Fitting a nanobody to the helical face of a STAS domain

The site on this STAS domain-containing protein, from an unclassified Neptuniibacter, poses a mixed chemical problem. Its helices and adjoining loops set leucines among glutamines, threonines and lysines, so a binder has to cover hydrocarbon while accommodating polar and charged groups close by.

Target sequence: MMDANSVLAMPEELSIANVTEWQQKLGNYLNSVDSVVLDGAQLSRVDTAALQLLTAFCLKAQNLQKSVEWKNPSDSLVKTACQLGLEKTLSLKND

Starting nanobody: EVQLVESGGGVVQPGGSLRLSCVASRIPFSSSFIAWYRQTPGNQRDWLATIMLLDYTMYADSVKGRFTVSRDNAKNTVYLQMNSLRPEDTALYYCRDLKDDYWGQGTLVTVSS

In silico complex, binder last:
């Protein structure tokens, strides 16, 4: 079980091929931490299914009043989120 | 100018159903991400459900199985079907365009005997 301050390392690819697995991993992580920190250092390939999964995750975290922070978000993740208008929802917008 | 207008709120008894509508104008509706939220006084707006591309839908755990979001692109309308309503569902209900971060004015739902 992860501790309350653990960082979740994201995979190199998040896509339709693995969103079901990652839905479970993200859900378990959300329930085990007080605040969410996602490490995007390896995350270089995302598709629309991944963005939808991440959107659902961030909205659930918001309801639980758990903050979401990214470490090392890739340029491709940020660009894709901005193109879809999801950068604020995904906590990828600098304030 | 983008406008989102909610309707369909009202008073209903516990166990009842309501269907809310969110009519959108001046957005590319078929490619929009529309979410439903609700708010009680003194609390943050809580996310309930979102409909995204290809009618992919997502729900908060508190409403999963009771609420269904859908859309009718010909009418530029997103619906929230609410079943098995409980007094704790009493709130002001909003729709939101996640892409451009626009909100409607809200429609009041009261679940009361």
């Amino acid at each position: 079980m992860m501790d309350a301050n653990s960082v979740l390392a994201m995979p190199e690819e998040l896509s339709i091929a693995n969103v079901t697995e990652w839905q479970q991993k993200l859900g378990n992580y959300l329930n085990s931490v007080d605040s969410v920190v996602l490490d995007g250092a390896q995350l270089s390939r995302v598709d629309t299914a991944a963005l939808q999964l991440l959107t659902a995750f961030c909205l659930k975290a918001q309801n639980l009043q758990k903050s979401v922070e990214w470490k090392n978000p890739s340029d491709s993740l940020v660009k894709t989120a901005c193109q879809l208008g999801l950068e604020k929802t995904l906590s990828l917008k600098n304030d | 100018e983008v406008q989102l207008v909610e309707s369909g709120g009202g008073v209903v008894q516990p166990g009842g159903s309501l269907r809310l509508s969110c009519v959108a104008s001046r957005i590319p509706f078929s490619s929009s991400f529309i979410a439903w939220y609700r708010q009680t006084p003194g609390n943050q707006r809580d996310w309930l459900a979102t409909i995204m591309l290809l009618d992919y839908t997502m729900y908060a755990d508190s409403v999963k199985g009771r609420f269904t979001v859908s859309r009718d692109n010909a009418k530029n309308t997103v619906y929230l079907q609410m079943n098995s309503l409980r007094p704790e569902d009493t709130a002001l209900y909003y729709c939101r365009d996640l892409k451009d971060d626009y909100w409607g004015q809200g429609t009041l739902v009261t679940v009361s005997s």

Numbering is sequential along each chain, not by an antibody scheme. Structures and binding changes alike come from computation, not measurement. Each candidate is built from, and compared with, the baseline, the best design so far.

In the starting model, the binder's CDR1 places Phe33 against target Leu84 and Leu86. From CDR2, Met52, Tyr56 and Met58 cover the target helix bearing Gln52, Thr55 and Ala56. Framework Gln44 and Trp47 lie farther along it, around target Leu59 to Gln65. In CDR3, Lys99 rests on target Gly85, and Asp101 forms a salt bridge with target Lys88.

Note on F33D+L98I: the pair is predicted to weaken affinity greatly. Binder Phe33 covers target Leu84 and Leu86, while CDR3 Leu98 only grazes Thr55, Gly85, Leu86 and Thr89. The candidate has no reliable pose. A carboxylate against leucines is plausibly costly, but the two substitutions cannot be separated, and neither is kept.

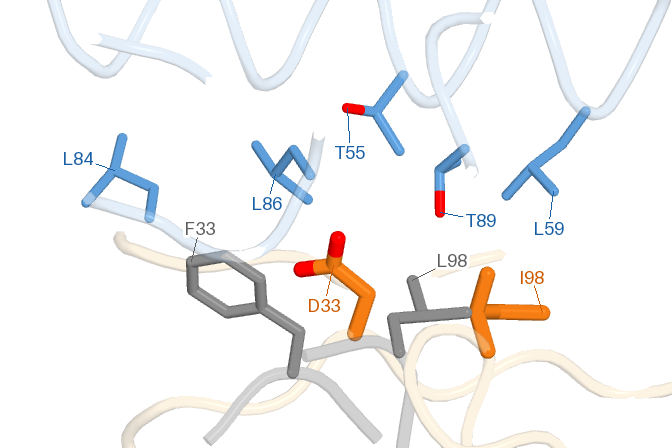
F33D+L98I near target Thr55, Leu59, Leu84, Leu86 and Thr89, with old side chains gray, new ones orange and target residues blue. Dashes in these pictures mark polar contacts in a single prediction; the description keeps to bonds found in a majority of the models.

For the Y56R variant, we'd expect stronger binding than the baseline's. Tyrosine and arginine at this CDR2 position both lie against target Gln52. Arginine is more flexible and can donate hydrogen bonds to an amide, but the contact is unchanged and does not explain the gain. Y56R enters the baseline.

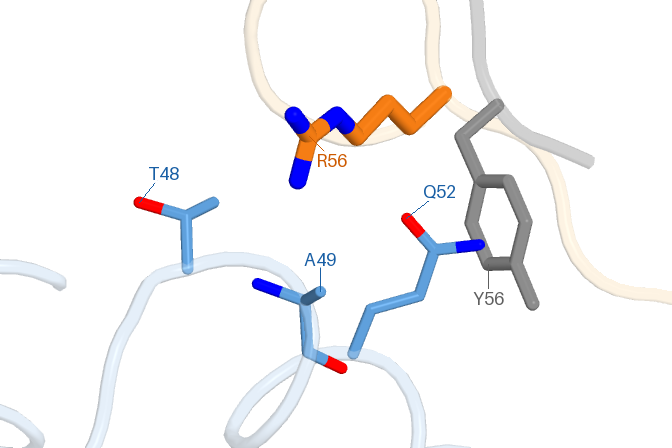
Y56R with target Thr48, Ala49 and Gln52.

F33H+K99R is predicted, relative to the baseline, to be beneficial for binding. Binder His33 keeps the ring contact with target Leu86 and hydrogen-bonds to the Leu84 backbone, where phenylalanine offered only nonpolar contact. Binder Arg99 stays on target Gly85 and also bonds to the Leu84 backbone. Both presumably satisfy an exposed carbonyl, though their separate shares are unknown. Both are carried forward.

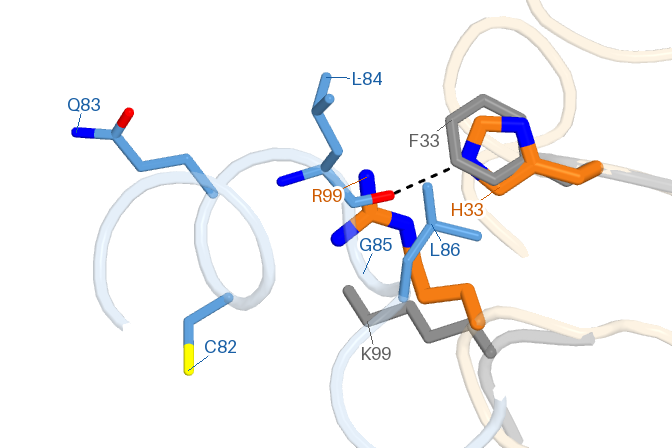
F33H+K99R beside the target stretch from Cys82 to Leu86.

In the presence of M58V+R99M, predicted binding is sharply diminished. In the baseline, binder Met58 lies over target Thr55 and Ala56, and Arg99 bonds to the target's Leu84 backbone. Valine has less reach, and methionine has no side-chain donor. Either could matter, but no dependable pose emerges to distinguish them. The baseline stands.

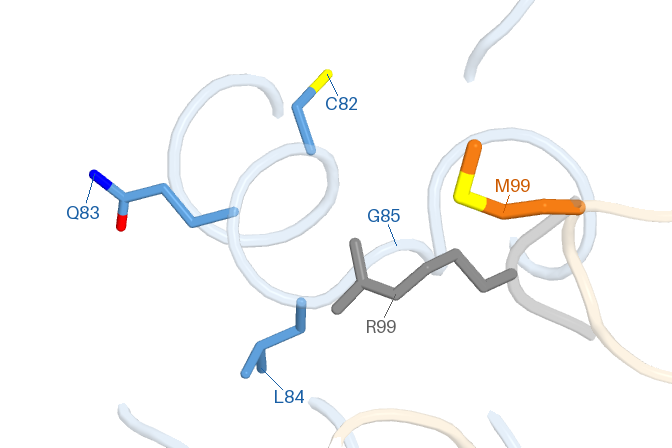
R99M, overlaid on the earlier design's pose, with target Cys82, Gln83, Leu84 and Gly85.

Following R56T+L98H, the target is predicted to be bound far worse than by the baseline. In this baseline's model, binder Arg56 both touches and hydrogen-bonds to target Gln52, while Leu98 brushes target Leu59, Gly85 and Thr89. Threonine may be too short and histidine too polar, but the candidate's placement is too uncertain to tell. Both are dropped.

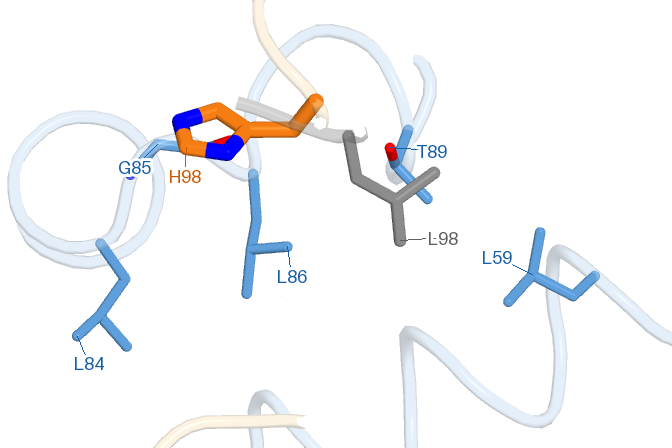
L98H, overlaid on the earlier design's pose, with target Leu59, Leu84, Gly85, Leu86 and Thr89.

The M58L variant is predicted to bind much less strongly. This lone CDR2 substitution preserves hydrophobicity and roughly preserves size, yet the model no longer settles on a pose. The inference is that target Thr55 and Ala56 suit methionine's slender, unbranched chain, which would also fit the earlier result with valine. Binder Met58 stays.

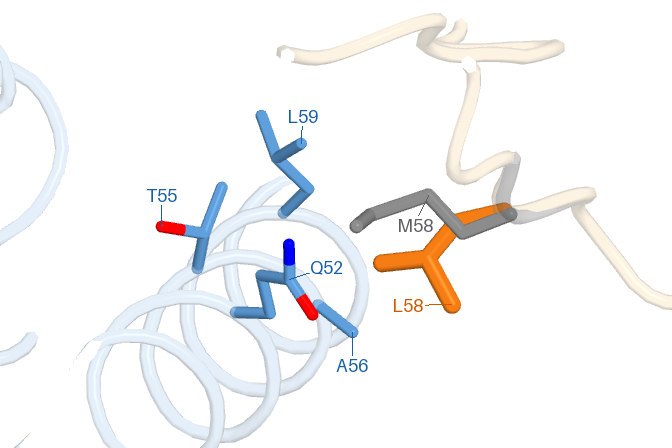
M58L, overlaid on the earlier design's pose, with target Gln52, Thr55, Ala56 and Leu59.

Note on H33R+L98R: the computed effect is a large loss of affinity. Binder His33 bonds to the target's Leu84 backbone and touches Leu86, while Leu98 sits loosely near target Leu59, Gly85 and Thr89. Long cations may be hard to house among these leucines, although there is no trustworthy pose in which to check. Neither is retained.

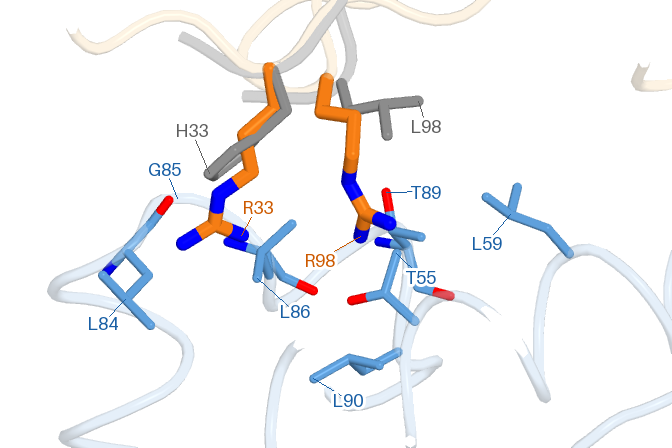
H33R+L98R, overlaid on the earlier design's pose, with target residues including Leu59, Leu84, Leu86 and Thr89.

For the L98A+D101W variant, we'd expect binding far weaker than the baseline's. Alanine trims the binder's lightly contacting Leu98, and tryptophan replaces the carboxylate that pairs with target Lys88. No reliable complex is modelled. Losing the salt bridge is a plausible cause, confounded by the changes in bulk at both CDR3 positions. The baseline is unchanged.

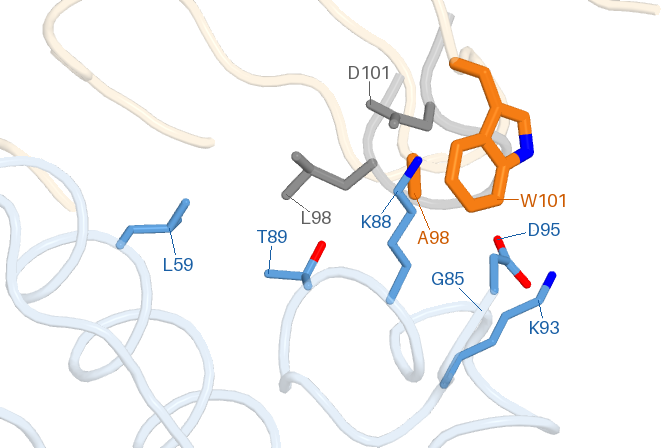
L98A+D101W, overlaid on the earlier design's pose, with target residues including Leu59, Gly85, Lys88 and Thr89.

S31I is expected to be beneficial for binding relative to the baseline. Binder Ser31, in CDR1, only skims target Leu84, and isoleucine makes no persistent target contact. The contacts therefore do not explain the gain, though an effect on the loop's shape is conceivable. S31I joins the baseline.

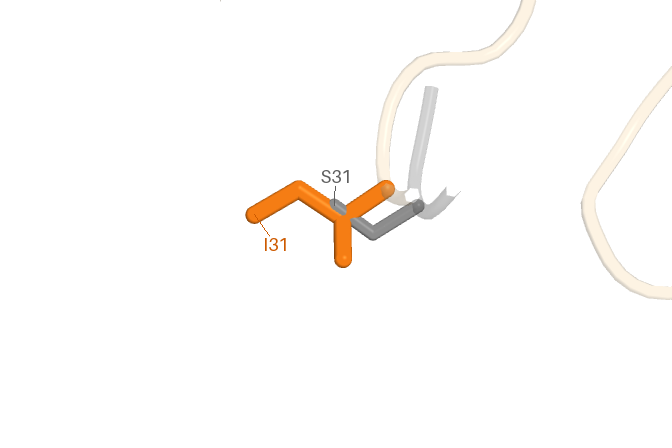
S31I, with no target residue near enough to be drawn.

In the presence of R96K+L98I, modelled binding appears greatly diminished. Binder Arg96 sits close to the like charge of target Lys88, and lysine keeps that charge. Isoleucine moves the branch point of Leu98, which grazes target Gly85 and Thr89. Conservative as both are, no pose is well defined, perhaps because these residues help shape CDR3. Both are discarded.

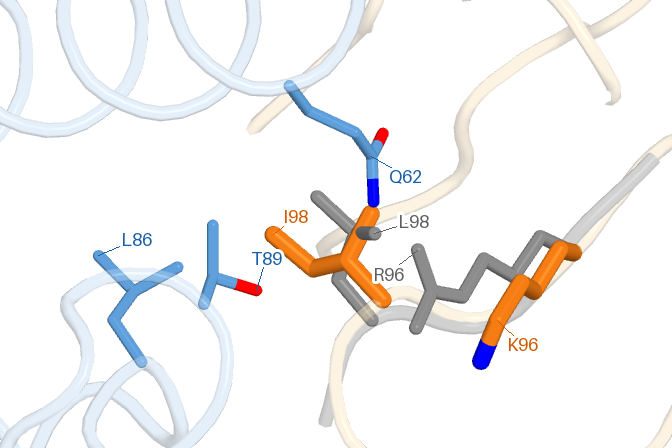
R96K+L98I, overlaid on the earlier design's pose, with target Gln62, Leu86 and Thr89.

Following R56D+R99K, the target is expected to be bound worse than by the baseline. Binder Asp56 still lies against target Gln52. Binder Lys99 keeps the contact with target Gly85 but lacks arginine's hydrogen bond to the Leu84 backbone. That bond is the visible loss, although the charge reversal at binder position 56 may contribute. Both arginines remain.

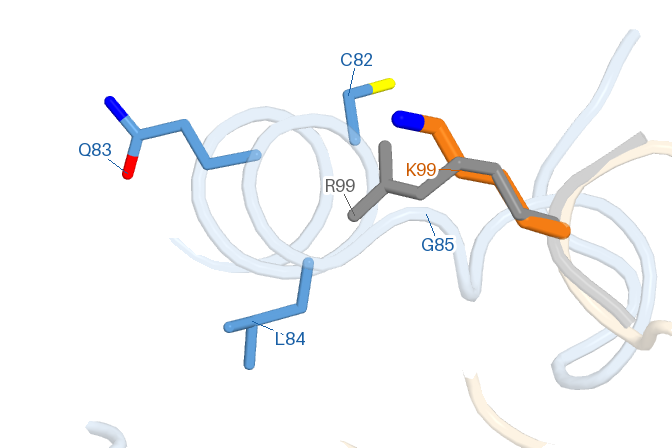
R99K with target Cys82, Gln83, Leu84 and Gly85.

The D101L variant is predicted to bind less strongly. Binder Asp101 lies along target Lys88 and pairs with its charge, whereas leucine hardly reaches it. Binder Trp47 gains contact with target Lys60, and the backbone of binder Leu98 gains a hydrogen bond to target Thr89, but these apparently do not repay the lost salt bridge. Asp101 is retained.

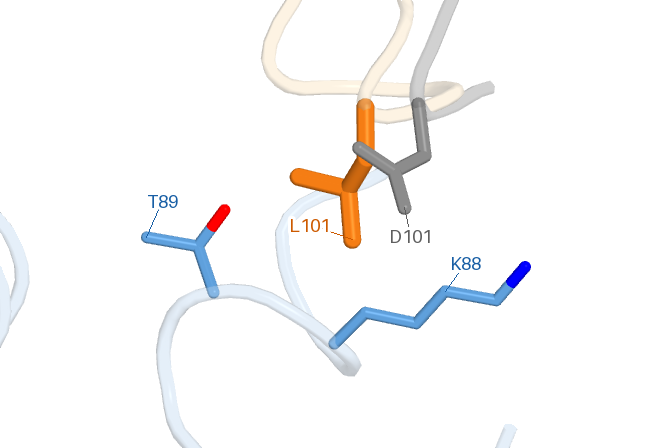
D101L with target Lys88 and Thr89.

Note on H33Y+L98A: affinity is predicted to fall steeply. Tyrosine is larger than binder His33 and carries its donor farther out, so it may be unable to bond to the target's Leu84 backbone while resting on Leu86. Alanine removes most of the binder side chain near target Gly85 and Thr89. Without a credible pose, the cause stays open, and the baseline holds.

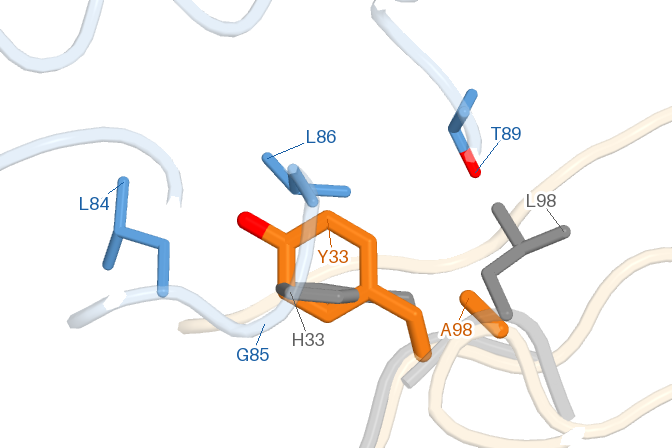
H33Y+L98A, overlaid on the earlier design's pose, with target Leu84, Gly85, Leu86 and Thr89.

For the R56Y variant, we'd expect binding on par with the baseline's. The restored tyrosine lies against target Gln52 as arginine does, while binder Met58 loses its own contact with that glutamine. Arginine's earlier advantage does not recur in this background, which argues against a specific need for positive charge here. Arg56 is kept.

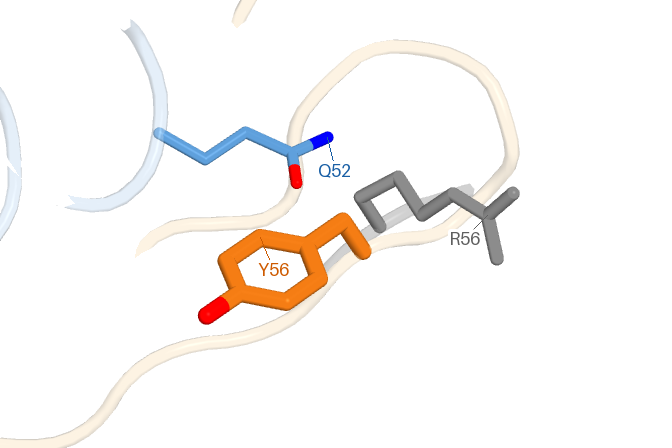
R56Y with target Gln52.

D101N is predicted, relative to the baseline, to be strongly detrimental to binding. Asparagine has nearly aspartate's shape without its charge, and it holds no lasting contact with target Lys88 or any other target residue. The pose shifts, and the binder's framework loses hydrogen bonds from Tyr37 to target Gln62 and from Gln44 to the target's Gln62 and Asn63 backbone. Taken with D101L, this suggests that the charge itself matters. Asp101 stays.

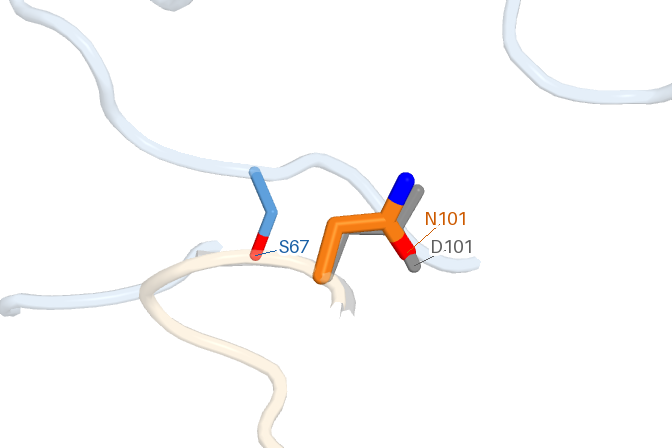
D101N, with the old binder overlaid on the new pose and target Ser67 drawn.

In the presence of H33G+R96N, predicted binding appears much diminished. Glycine gives up binder His33's hydrogen bond to the target's Leu84 backbone and its contact with Leu86. Asparagine removes the binder's positive charge near target Lys88 but makes no stable contact. Binder Tyr37 and Gln44 also lose bonds to target Gln62 and Asn63, respectively, and Met58 leaves target Gln52. Any relief of repulsion seems outweighed, and neither substitution is kept.

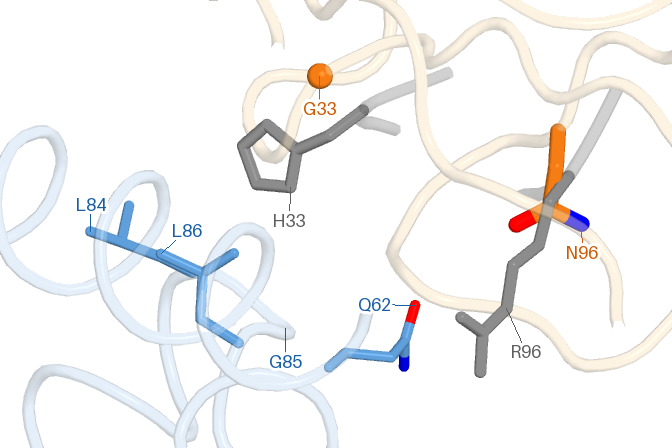
H33G+R96N with target Gln62, Leu84, Gly85 and Leu86.

Following R99N, the target is predicted to be bound worse than by the baseline. Binder Arg99 rests on target Gly85 and bonds to the Leu84 backbone, while the shorter asparagine only brushes them. Since lysine has length but also misses that bond, the position probably benefits from both arginine's reach and its broad guanidinium donor. Arg99 remains.

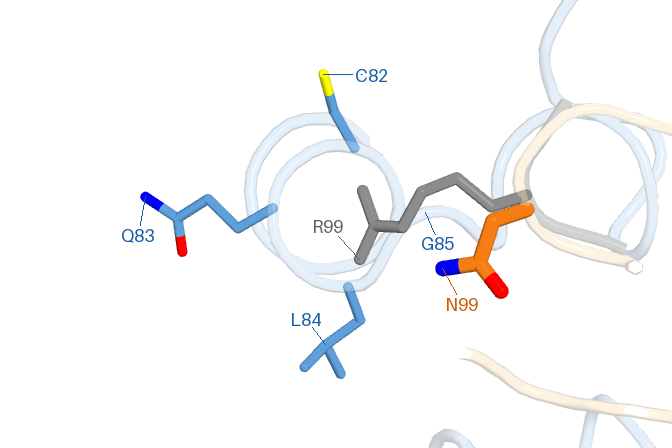
R99N with target Cys82, Gln83, Leu84 and Gly85.

The best design overall carries S31I+F33H+Y56R+K99R. It is predicted to bind far better than the starting nanobody, and its interface is modelled with confidence.

Final sequence: EVQLVESGGGVVQPGGSLRLSCVASRIPFSISHIAWYRQTPGNQRDWLATIMLLDRTMYADSVKGRFTVSRDNAKNTVYLQMNSLRPEDTALYYCRDLRDDYWGQGTLVTVSS

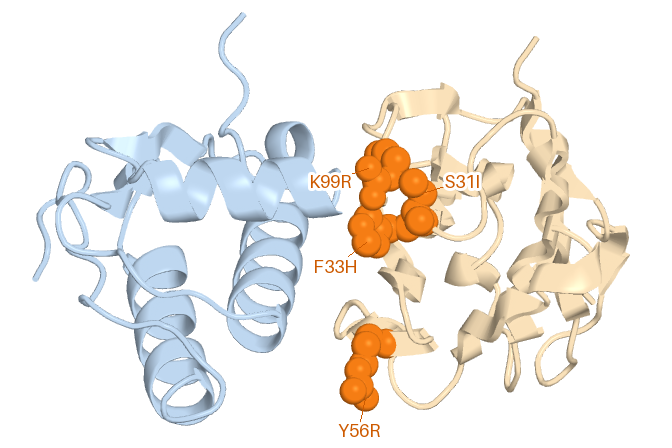
The whole final complex, with the target pale blue, the binder pale orange and side chains that differ from the start as orange spheres.

Against this target, the predictions favor hydrogen-bond partners for the target's Leu84 backbone: a compact histidine at binder position 33, which also covers target Leu86, and arginine at 99, lying over target Gly85. They favor a carboxylate at binder position 101 for target Lys88, and an unbranched methionine at 58 over target Gln52, Thr55 and Ala56. Binder position 56 accepts arginine or tyrosine against target Gln52, and isoleucine at 31 is favored for reasons the contacts do not reveal. Binder Met52 and framework Tyr37, Gln44 and Trp47 complete the modelled interface, though none is varied.

The clearest things to avoid, by these predictions, are neutralizing binder Asp101, branching the side chain at 58 and shortening Arg99. Replacing binder His33, Arg96 or Leu98 also calls for caution. Every candidate that does so is predicted to bind far worse, even though Leu98 hardly meets the target and Arg96 faces a like charge, but each carries a second substitution, so their individual importance is unresolved.